# Designing a minibinder for a fungal BTB/POZ-like protein

The target is a BTB/POZ-like protein from the fungal family Botryosphaeriaceae, possibly just one domain of it.

Target sequence: MSNGFVRNLPRCRRQILLKGPTATVELDAGEGNARTLISCPRAALMAFSTVAADLLSDPQYNNVLLLKGMAAPAALRYVVEWIPRACDSADFMPVKRKEDFKHNVRIYQAALSLGVTEALITIGGWLNLCISDFERRPWTWEQTLDMLVTLPKDCPMIGRLIEKVALARRRGVLSPAFNAQLNAFLQQCPELAGCFLIEDDPQLRQLKQRRNSESNSSVFSDGRFSSNGSGNRAPDTRNKRYRGSRKHRRTSSECKRRSFDYSNTRVLSDADVDFLMGRR

Starting minibinder, 69 residues: MKKWYYLHILIVDKDGNPVFQFNILVITNEQEVVDKLEEIEEELREALKDATVEIDGEEYFYDVELTEE

This is the structural model for those sequences.
């Protein structure tokens, strides 16, 4: 079974992953120089984490997984300690989201660093909903900055966050204090400044050229944003791009913005997709 | 570049509040697969639009939604 599909296994098959030797996971203690050592059944760790599967197969690592610098040590510990519990629970138990926003960002960072799809499904789904709701309920600057500096710049969540912040700024939803702090941040991080520009808008491109010659070029990030919202492309559609006459059922706008609970999710394998497509 | 597509299948009460949620995640870069998922969403929605389920004397409804993340 691939990493992303442990949640589809019944308990008895998940419990097999708990048998056999353990691997040692060593965390960077940060300031105290104290190392934190955690034991995790090796088969479970490799089944949940693509990084662990790759590294523990290398003789150089020899049953010790060093996670120095990959993510916040507390979040790495949280993800790693969850793995055996998810194998032993009666029903698959997804990683539990914390109440604190910053903790969840760090859990996502840890899951991303370790390649733990099972945790990304749960935390990533929630984080994406928070980002999608940004214009209606803008985050504080502290939360926004924390995520921008915590997650890798190429993380899709960062791209979505930047797009939503830029849209909120253009629509006048951001407070003046937020805008001032965002401007100061962008001056200190010019590599991100281009991500707030709409490349496909000739009017915006023209304004950029006239307003400022000193910082003459910016990376045009998700410039596919048209005047209709380029979100995931066909913008405006809350439901992705959908078209047409879809849907229909209860067309209440509130129903359409509902929060989804991702804990009960099945991931289709390549074989499942092939069967779905009639390929075998 | 593969994207994440969730087909959400929900059981909701008469006010639209979910009481059970089940998701199917497909990670793909093939537009043909995405088109198939959209077809399935529409077929499920149509097939279930008038269906109800009774649990402990309360009547519940189905809802289906495909999202891209």
């Amino acid at each position: 079974m691939s990493n992303g599909f442990v949640r589809n296994l019944p308990r008895c098959r998940r419990q097999i992953l708990l048998k056999g030797p353990t691997a040692t996971v060593e965390l960077d203690a940060g300031e105290g120089n104290a190392r934190t050592l955690i034991s995790c059944p090796r088969a479970a760790l490799m089944a949940f984490s693509t990084v662990a599967a790759d590294l523990l197969s290398d003789p150089q690592y020899n049953n010790v997984l060093l996670l120095k610098g990959m993510a916040a040590p507390a979040a790495l510990r949280y993800v790693v300690e969850w793995i055996p519990r998810a194998c032993d629970s009666a029903d698959f138990m997804p990683v539990k989201r914390k109440e604190d926003f910053k903790h969840n960002v760090r859990i996502y960072q840890a899951a991303l660093s370790l390649g733990v799809t099972e945790a990304l499904i749960t935390i990533g789904g929630w984080l994406n909903l928070c980002i999608s709701d940004f214009e209606r309920r803008p985050w504080t600057w502290e939360q926004t900055l924390d995520m921008l500096v915590t997650l890798p710049k190429d993380c899709p969540m960062i791209g979505r966050l930047i797009e939503k912040v830029a849209l909120a700024r253009r629509r006048g939803v951001l407070s003046p204090a937020f805008n001032a702090q965002l401007n100061a941040f962008l001056q200190q991080c010019p590599e991100l400044a281009g991500c707030f520009l709409i490349e496909d808008d000739p009017q915006l491109r023209q304004l950029k050229q006239r307003r400022n010659s000193e910082s003459n070029s910016s990376v045009f990030s998700d410039g596919r944003f048209s005047s209709n919202g380029s979100g995931n492309r066909a913008p405006d559609t809350r439901n992705k791009r959908y078209r047409g006459s879809r849907k229909h059922r209860r067309t209440s706008s509130e129903c359409k913005r509902r929060s989804f609970d991702y804990s009960n999710t099945r991931v289709l394998s390549d074989a499942d997709v092939d069967f779905l497509m009639g390929r075998r | 570049m593969k994207k994440w597509y969730y087909l959400h299948i929900l059981i909701v009460d008469k006010d639209g509040n979910p009481v059970f949620q089940f998701n199917i995640l497909v990670i793909t870069n093939e537009q043909e697969v995405v088109d198939k998922l959209e077809e399935i969403e529409e077929e499920l929605r149509e097939a279930l639009k008038d269906a109800t389920v009774e649990i402990d004397g309360e009547e519940y409804f189905y809802d289906v939604e495909l999202t891209e993340e």

The site combines a helical surface around target Ile121 with a strand at Asn264 to Val267 and a short helix beyond it. The binder's second strand pairs with that target strand, while its helix rests against target Val273, Leu276 and Met277. Every structure and effect described here is computed rather than measured. Substituted residues always belong to the binder.

## The paired strand and its neighbours

The first trial makes Gln21Tyr in the second strand, where glutamine lies against target Phe260 and Asp261 and hydrogen-bonds with Asp261 and Asn264. The interface is predicted to become far stronger, and Tyr21 is carried forward. The binder adopts a different pose, with the ring against target Trp126 and Leu129, a hydrophobic patch that probably suits it better than a polar amide.

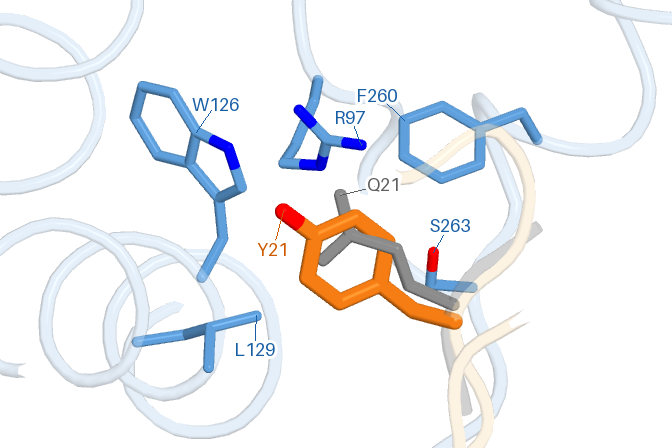
Gln21Tyr, overlaid in the new pose, with the old side chain gray, the new one orange, and target residues including Trp126, Leu129 and Phe260 blue. These views use one predicted model apiece and draw its polar contacts as dashes; the text follows the consensus of the predictions, so the two can differ.

Next comes Tyr6Phe + Val19Ile + Glu58Lys. Tyr6, in the first strand, meets target Gly125 and hydrogen-bonds to the Ile121 backbone; Val19 and Glu58 graze target Phe260 and Lys247, respectively. The combination reduces predicted affinity and is dropped. Phe6 contacts target Ile121 and Tyr262, while the other two have no stable partner. Losing the hydroxyl's hydrogen bond may contribute, though that change is not isolated.

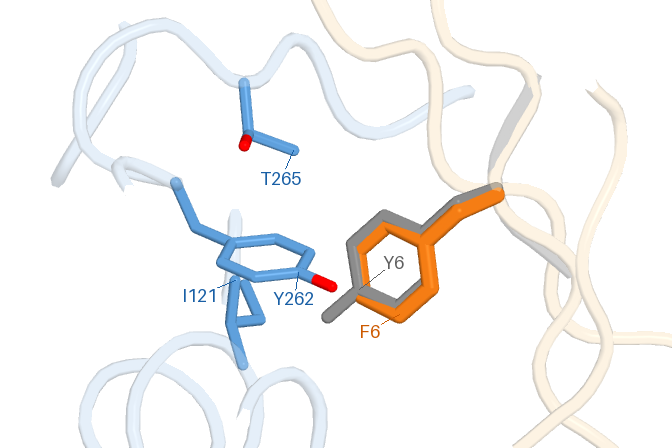
Tyr6Phe, overlaid in the new pose, with target Ile121, Tyr262 and Thr265.

Phe22Tyr + Glu58Trp + Glu59Ile alters a second-strand ring resting on target Asn264 and two fourth-strand glutamates with little or no target contact. With these introduced, predicted affinity falls sharply, and they are discarded. The binder cannot be placed reliably, so contacts offer no explanation.

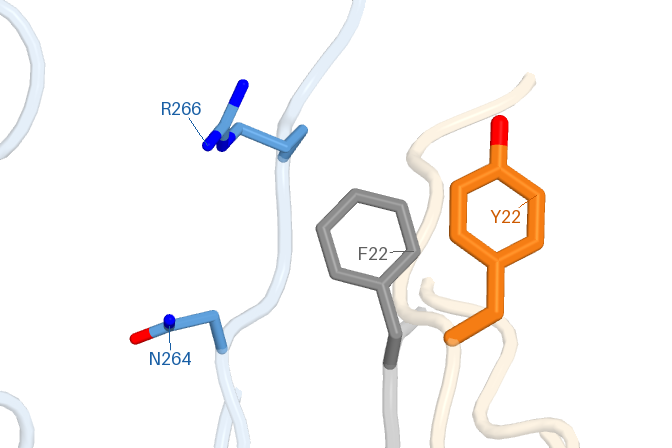
Phe22Tyr, superimposed on the earlier pose, with target Asn264 and Arg266.

In Asp15Glu + Glu58Asp + Tyr60Ser, the original loop aspartate bonds through its backbone to target Arg137, while Glu58 and Tyr60 skim target Lys247 and Arg257. Modelling suggests much poorer binding, so the best design so far stands. No dependable pose emerges. Aspartate and serine favor strands less than the residues they replace, which might unsettle the fourth strand.

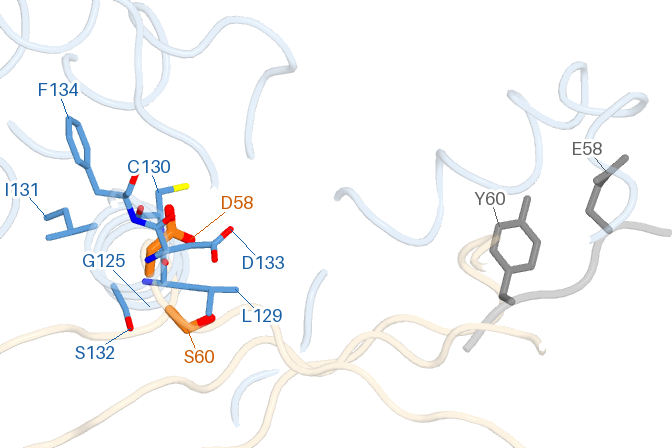
Glu58Asp + Tyr60Ser, superimposed on the earlier pose, with target Gly125 and Leu129 through Phe134.

## The binder helix and the adjoining strand

Glu32Asp shortens a helix residue that touches target Met277 and forms a salt bridge with Arg279. The modelled interface becomes neither stronger nor weaker, and Glu32 stays. Aspartate keeps both contacts, suggesting that either length can deliver the negative charge.

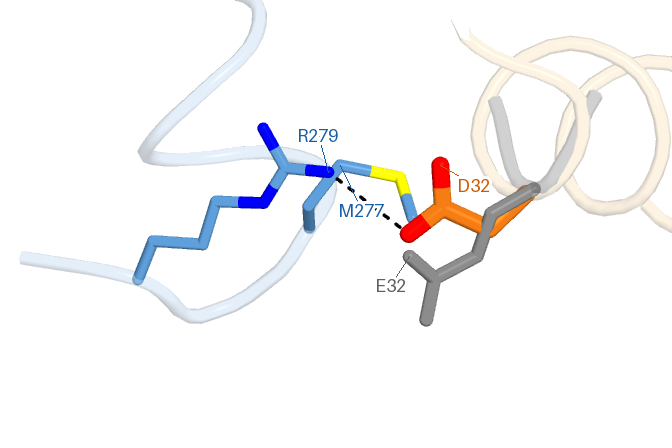
Glu32Asp, overlaid in the new pose, with target Met277 and Arg279.

Leu25Met changes a second-strand residue that nestles against target Ile121 and Val267 and pairs its backbone with Arg266 and Leu268. The substitution greatly reduces predicted affinity and is not kept. Methionine retains the same partners in a different pose, so contacts alone do not explain the loss. Branched leucine may fit more snugly than a flexible chain.

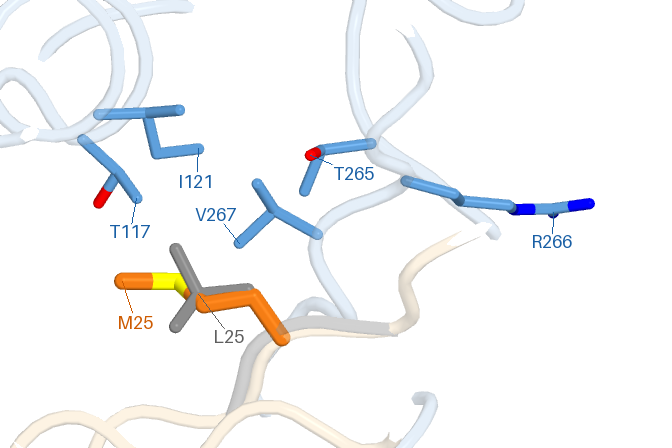
Leu25Met, overlaid in the new pose, with target residues including Ile121, Arg266 and Val267.

## The first and fourth strands and a nearby loop

Gly57Glu adds a side chain in the loop before the fourth strand, where glycine has no lasting target contact. Computed affinity falls steeply, and Gly57 stays. The binder's placement becomes uncertain. Glycine allows backbone angles that other residues resist, so the cost may lie in the binder's own fold.

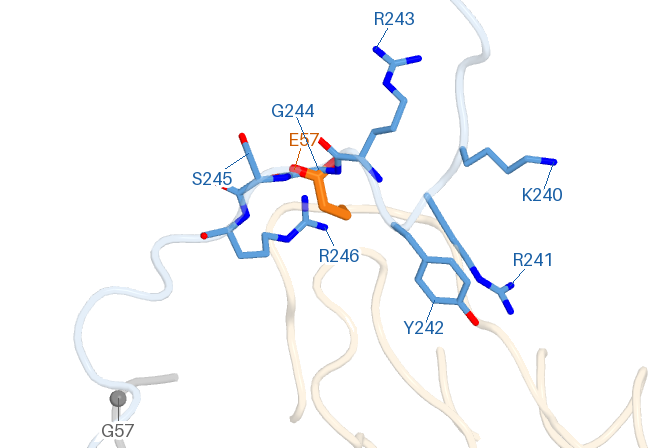
Gly57Glu, superimposed on the earlier pose, with target Lys240 through Arg246.

Glu68Asn sits late in the fourth strand, where the glutamate's backbone hydrogen-bonds to target Arg160. Modelling suggests essentially unchanged binding, and Glu68 is retained. Asparagine keeps that bond and adds another to target Asn128, while binder Gly16 loses its bond to target Arg137. Both bonds at position 68 use its backbone, which may explain the tolerance.

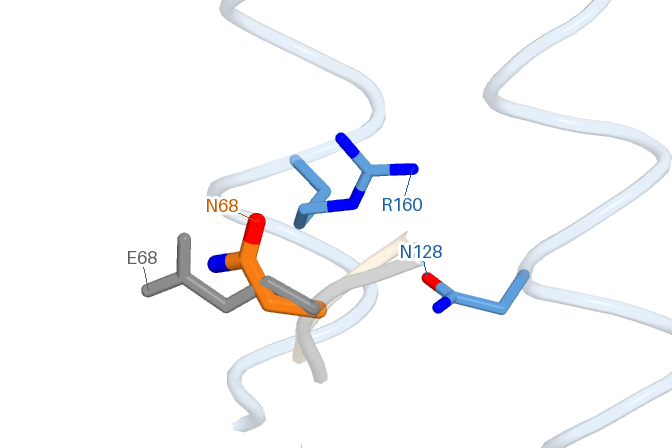
Glu68Asn with target Asn128 and Arg160.

Trp4Met + Val19Ile + Glu58Val replaces a first-strand tryptophan lying across target Thr117, Leu120 and Ile121, along with two marginal contacts. The interface is predicted to become far weaker, and the set is dropped. The pose changes, and none of the new residues holds a target contact. Losing the broad indole ring is a plausible but unisolated cause.

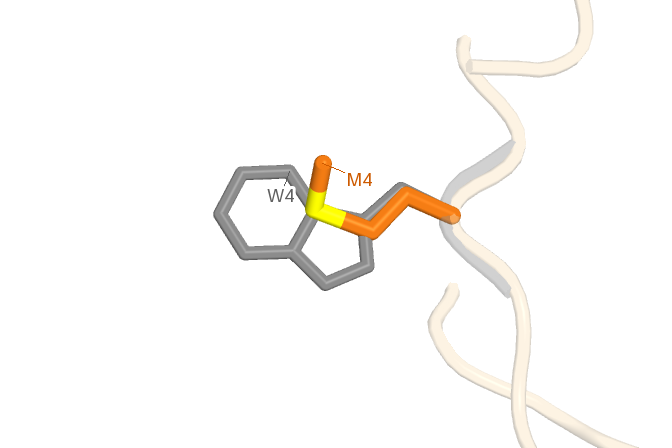
Trp4Met, overlaid in the new pose, with no target residue near enough to draw.

Phe61Tyr + Asp63Tyr + Glu69Leu spans the fourth strand. Phe61 brushes target Arg241, Asp63 brushes target Arg136 and Arg241, and Glu69 hydrogen-bonds to target Tyr108 while touching Met157. The combination enhances predicted affinity and becomes the best design so far.

Tyr61 now rests on target Arg241, Tyr63 grazes target Leu129, and Leu69 settles against target Asn128, Pro156 and Met157. In the shifted pose, binder Thr67 also reaches Leu129. Leucine plausibly suits the nonpolar proline and methionine better than glutamate does, but the gain belongs to the three substitutions together.

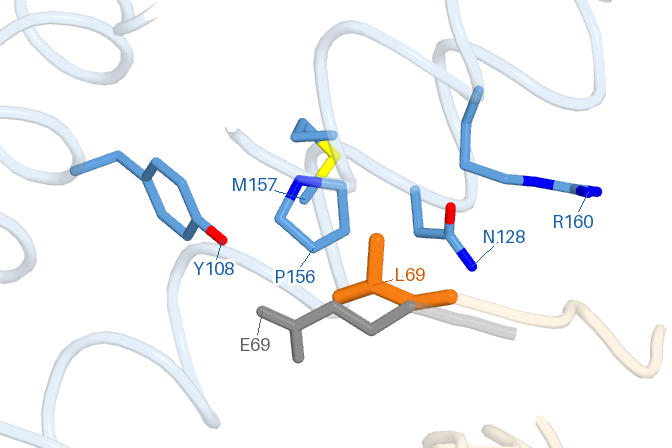
Glu69Leu with target Tyr108, Asn128, Pro156, Met157 and Arg160.

## Charged positions around the binder helix

Glu42His changes a helix residue with no regular target partner. Predicted affinity holds steady, and Glu42 stays. Histidine finds no partner either, probably because this position lies outside the interface.

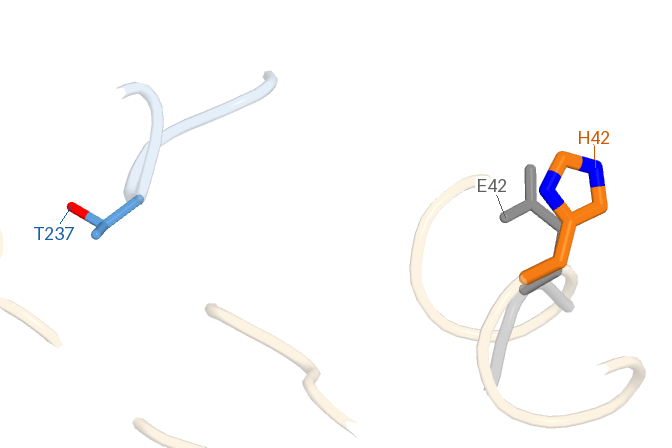
Glu42His with target Thr237.

In Glu30Leu + Glu38Leu + Tyr63Gly, loop residue Glu30 starts with a salt bridge to target Arg279, helix residue Glu38 has no stable contact, and Tyr63 just reaches target Leu129. Modelling suggests far poorer binding, and the set is discarded. No reliable pose is found. The removed charge, exposed leucines or a glycine loosening the strand could each contribute.

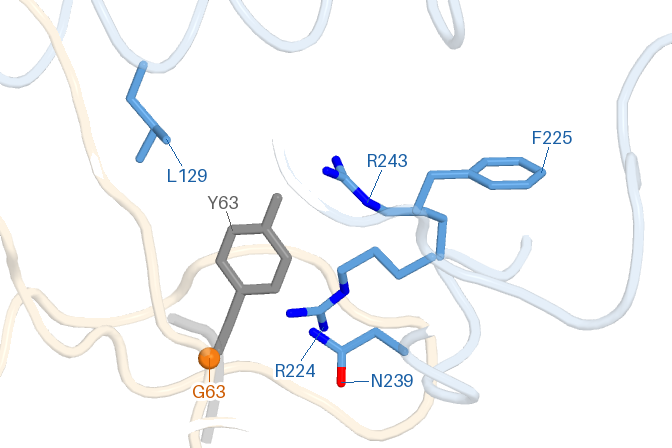
Tyr63Gly, superimposed on the earlier pose, with target residues including Leu129, Phe225 and Arg243.

## The sheet face against the target's helical surface

Tyr21Phe removes a hydroxyl. In the best design so far, Tyr21 hydrogen-bonds to the backbone of target Gly125, contacts Trp126, Leu129, Tyr262 and Ser263, and pairs with the Asn264 backbone. The predicted interface is about as strong as before, and Tyr21 stays. Phenylalanine keeps target Trp126, Ser263 and Asn264 and gains Arg97, suggesting that the ring matters more than its hydroxyl.

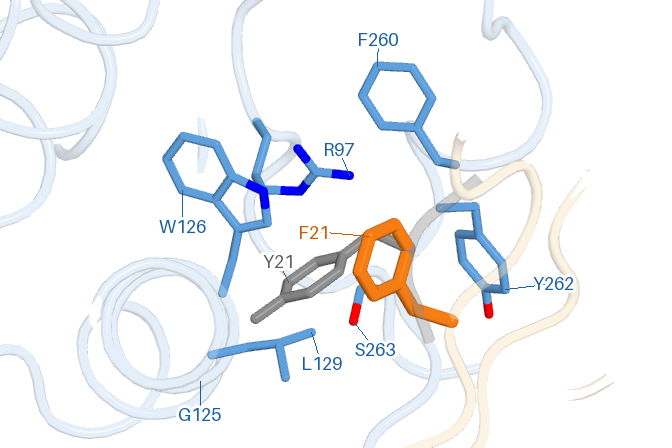
Tyr21Phe with target residues including Arg97, Gly125, Trp126 and Ser263.

Val19Ile alone enlarges a second-strand residue that skims target Phe260. The substitution is roughly neutral for predicted affinity and is not adopted. Isoleucine only grazes target Asp261, and binder Tyr61 leaves target Arg241. The earlier losses involving Val19Ile therefore probably arise from its companions, although the background differs.

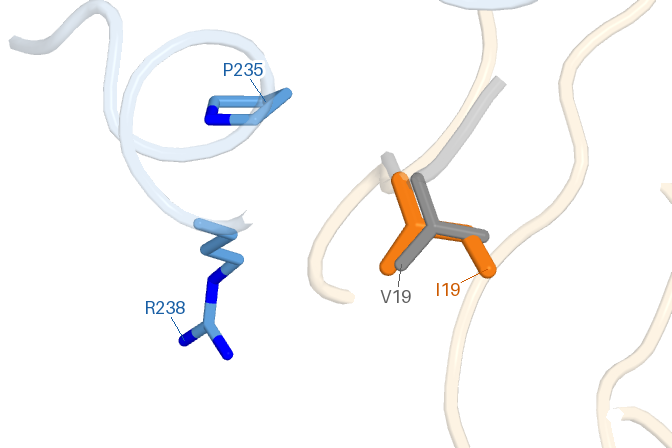
Val19Ile, overlaid in the new pose, with target Pro235 and Arg238.

Trp4Glu + Leu10Trp + Leu25Trp changes three sheet residues. Trp4 covers target Thr117, Leu120 and Ile121, Leu10 brushes target Leu129, and Leu25 meets target Ile121 and Val267. Computed affinity falls, and the set is dropped. In a different pose, Glu4 has no stable partner, Trp10 contacts target Asn128 and Leu129, and Trp25 keeps its backbone pairing but trades target Ile121 for Thr265. Lost packing around Ile121 may outweigh the additions, though no single substitution can be blamed.

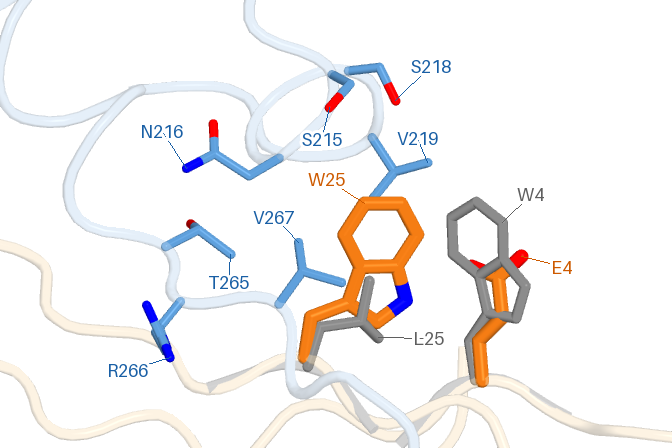
Leu25Trp + Trp4Glu, overlaid in the new pose, with target residues including Val219, Thr265 and Val267.

## The whole interface

The best design overall carries Gln21Tyr + Phe61Tyr + Asp63Tyr + Glu69Leu. Its interface is modelled with confidence, and its predicted binding is far better than that of the start.

Final sequence: MKKWYYLHILIVDKDGNPVFYFNILVITNEQEVVDKLEEIEEELREALKDATVEIDGEEYYYYVELTEL

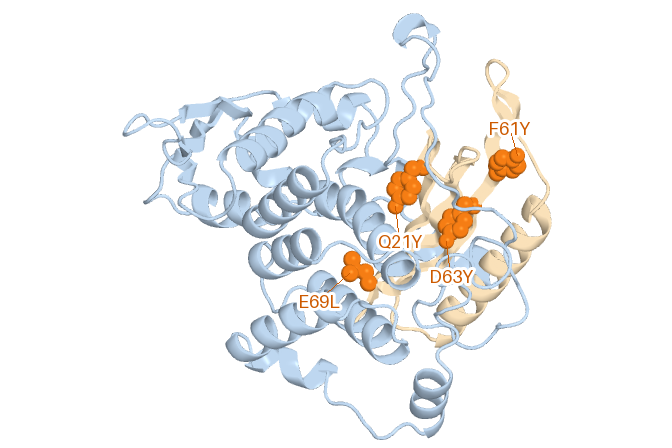
The final complex, with the target pale blue, the binder pale orange and side chains that differ from the start as orange spheres.

The predictions favor a binder strand paired with target Asn264 to Leu268, with an aromatic ring at binder position 21 against target Trp126 and leucine at position 25 against target Ile121 and Val267. Evidence from combined substitutions also supports keeping Trp4 and Tyr6 on the target helix, and Leu69 by target Pro156 and Met157 together with Tyr61 and Tyr63. Acidic residues at binder positions 30 and 32 complement target Arg279, with either length tolerated at 32.

The predictions disfavor methionine at binder position 25 and glutamate in place of Gly57, even though that glycine makes no lasting contact. Less certainly, they argue against removing the Trp4 ring or putting poor strand formers into the fourth strand.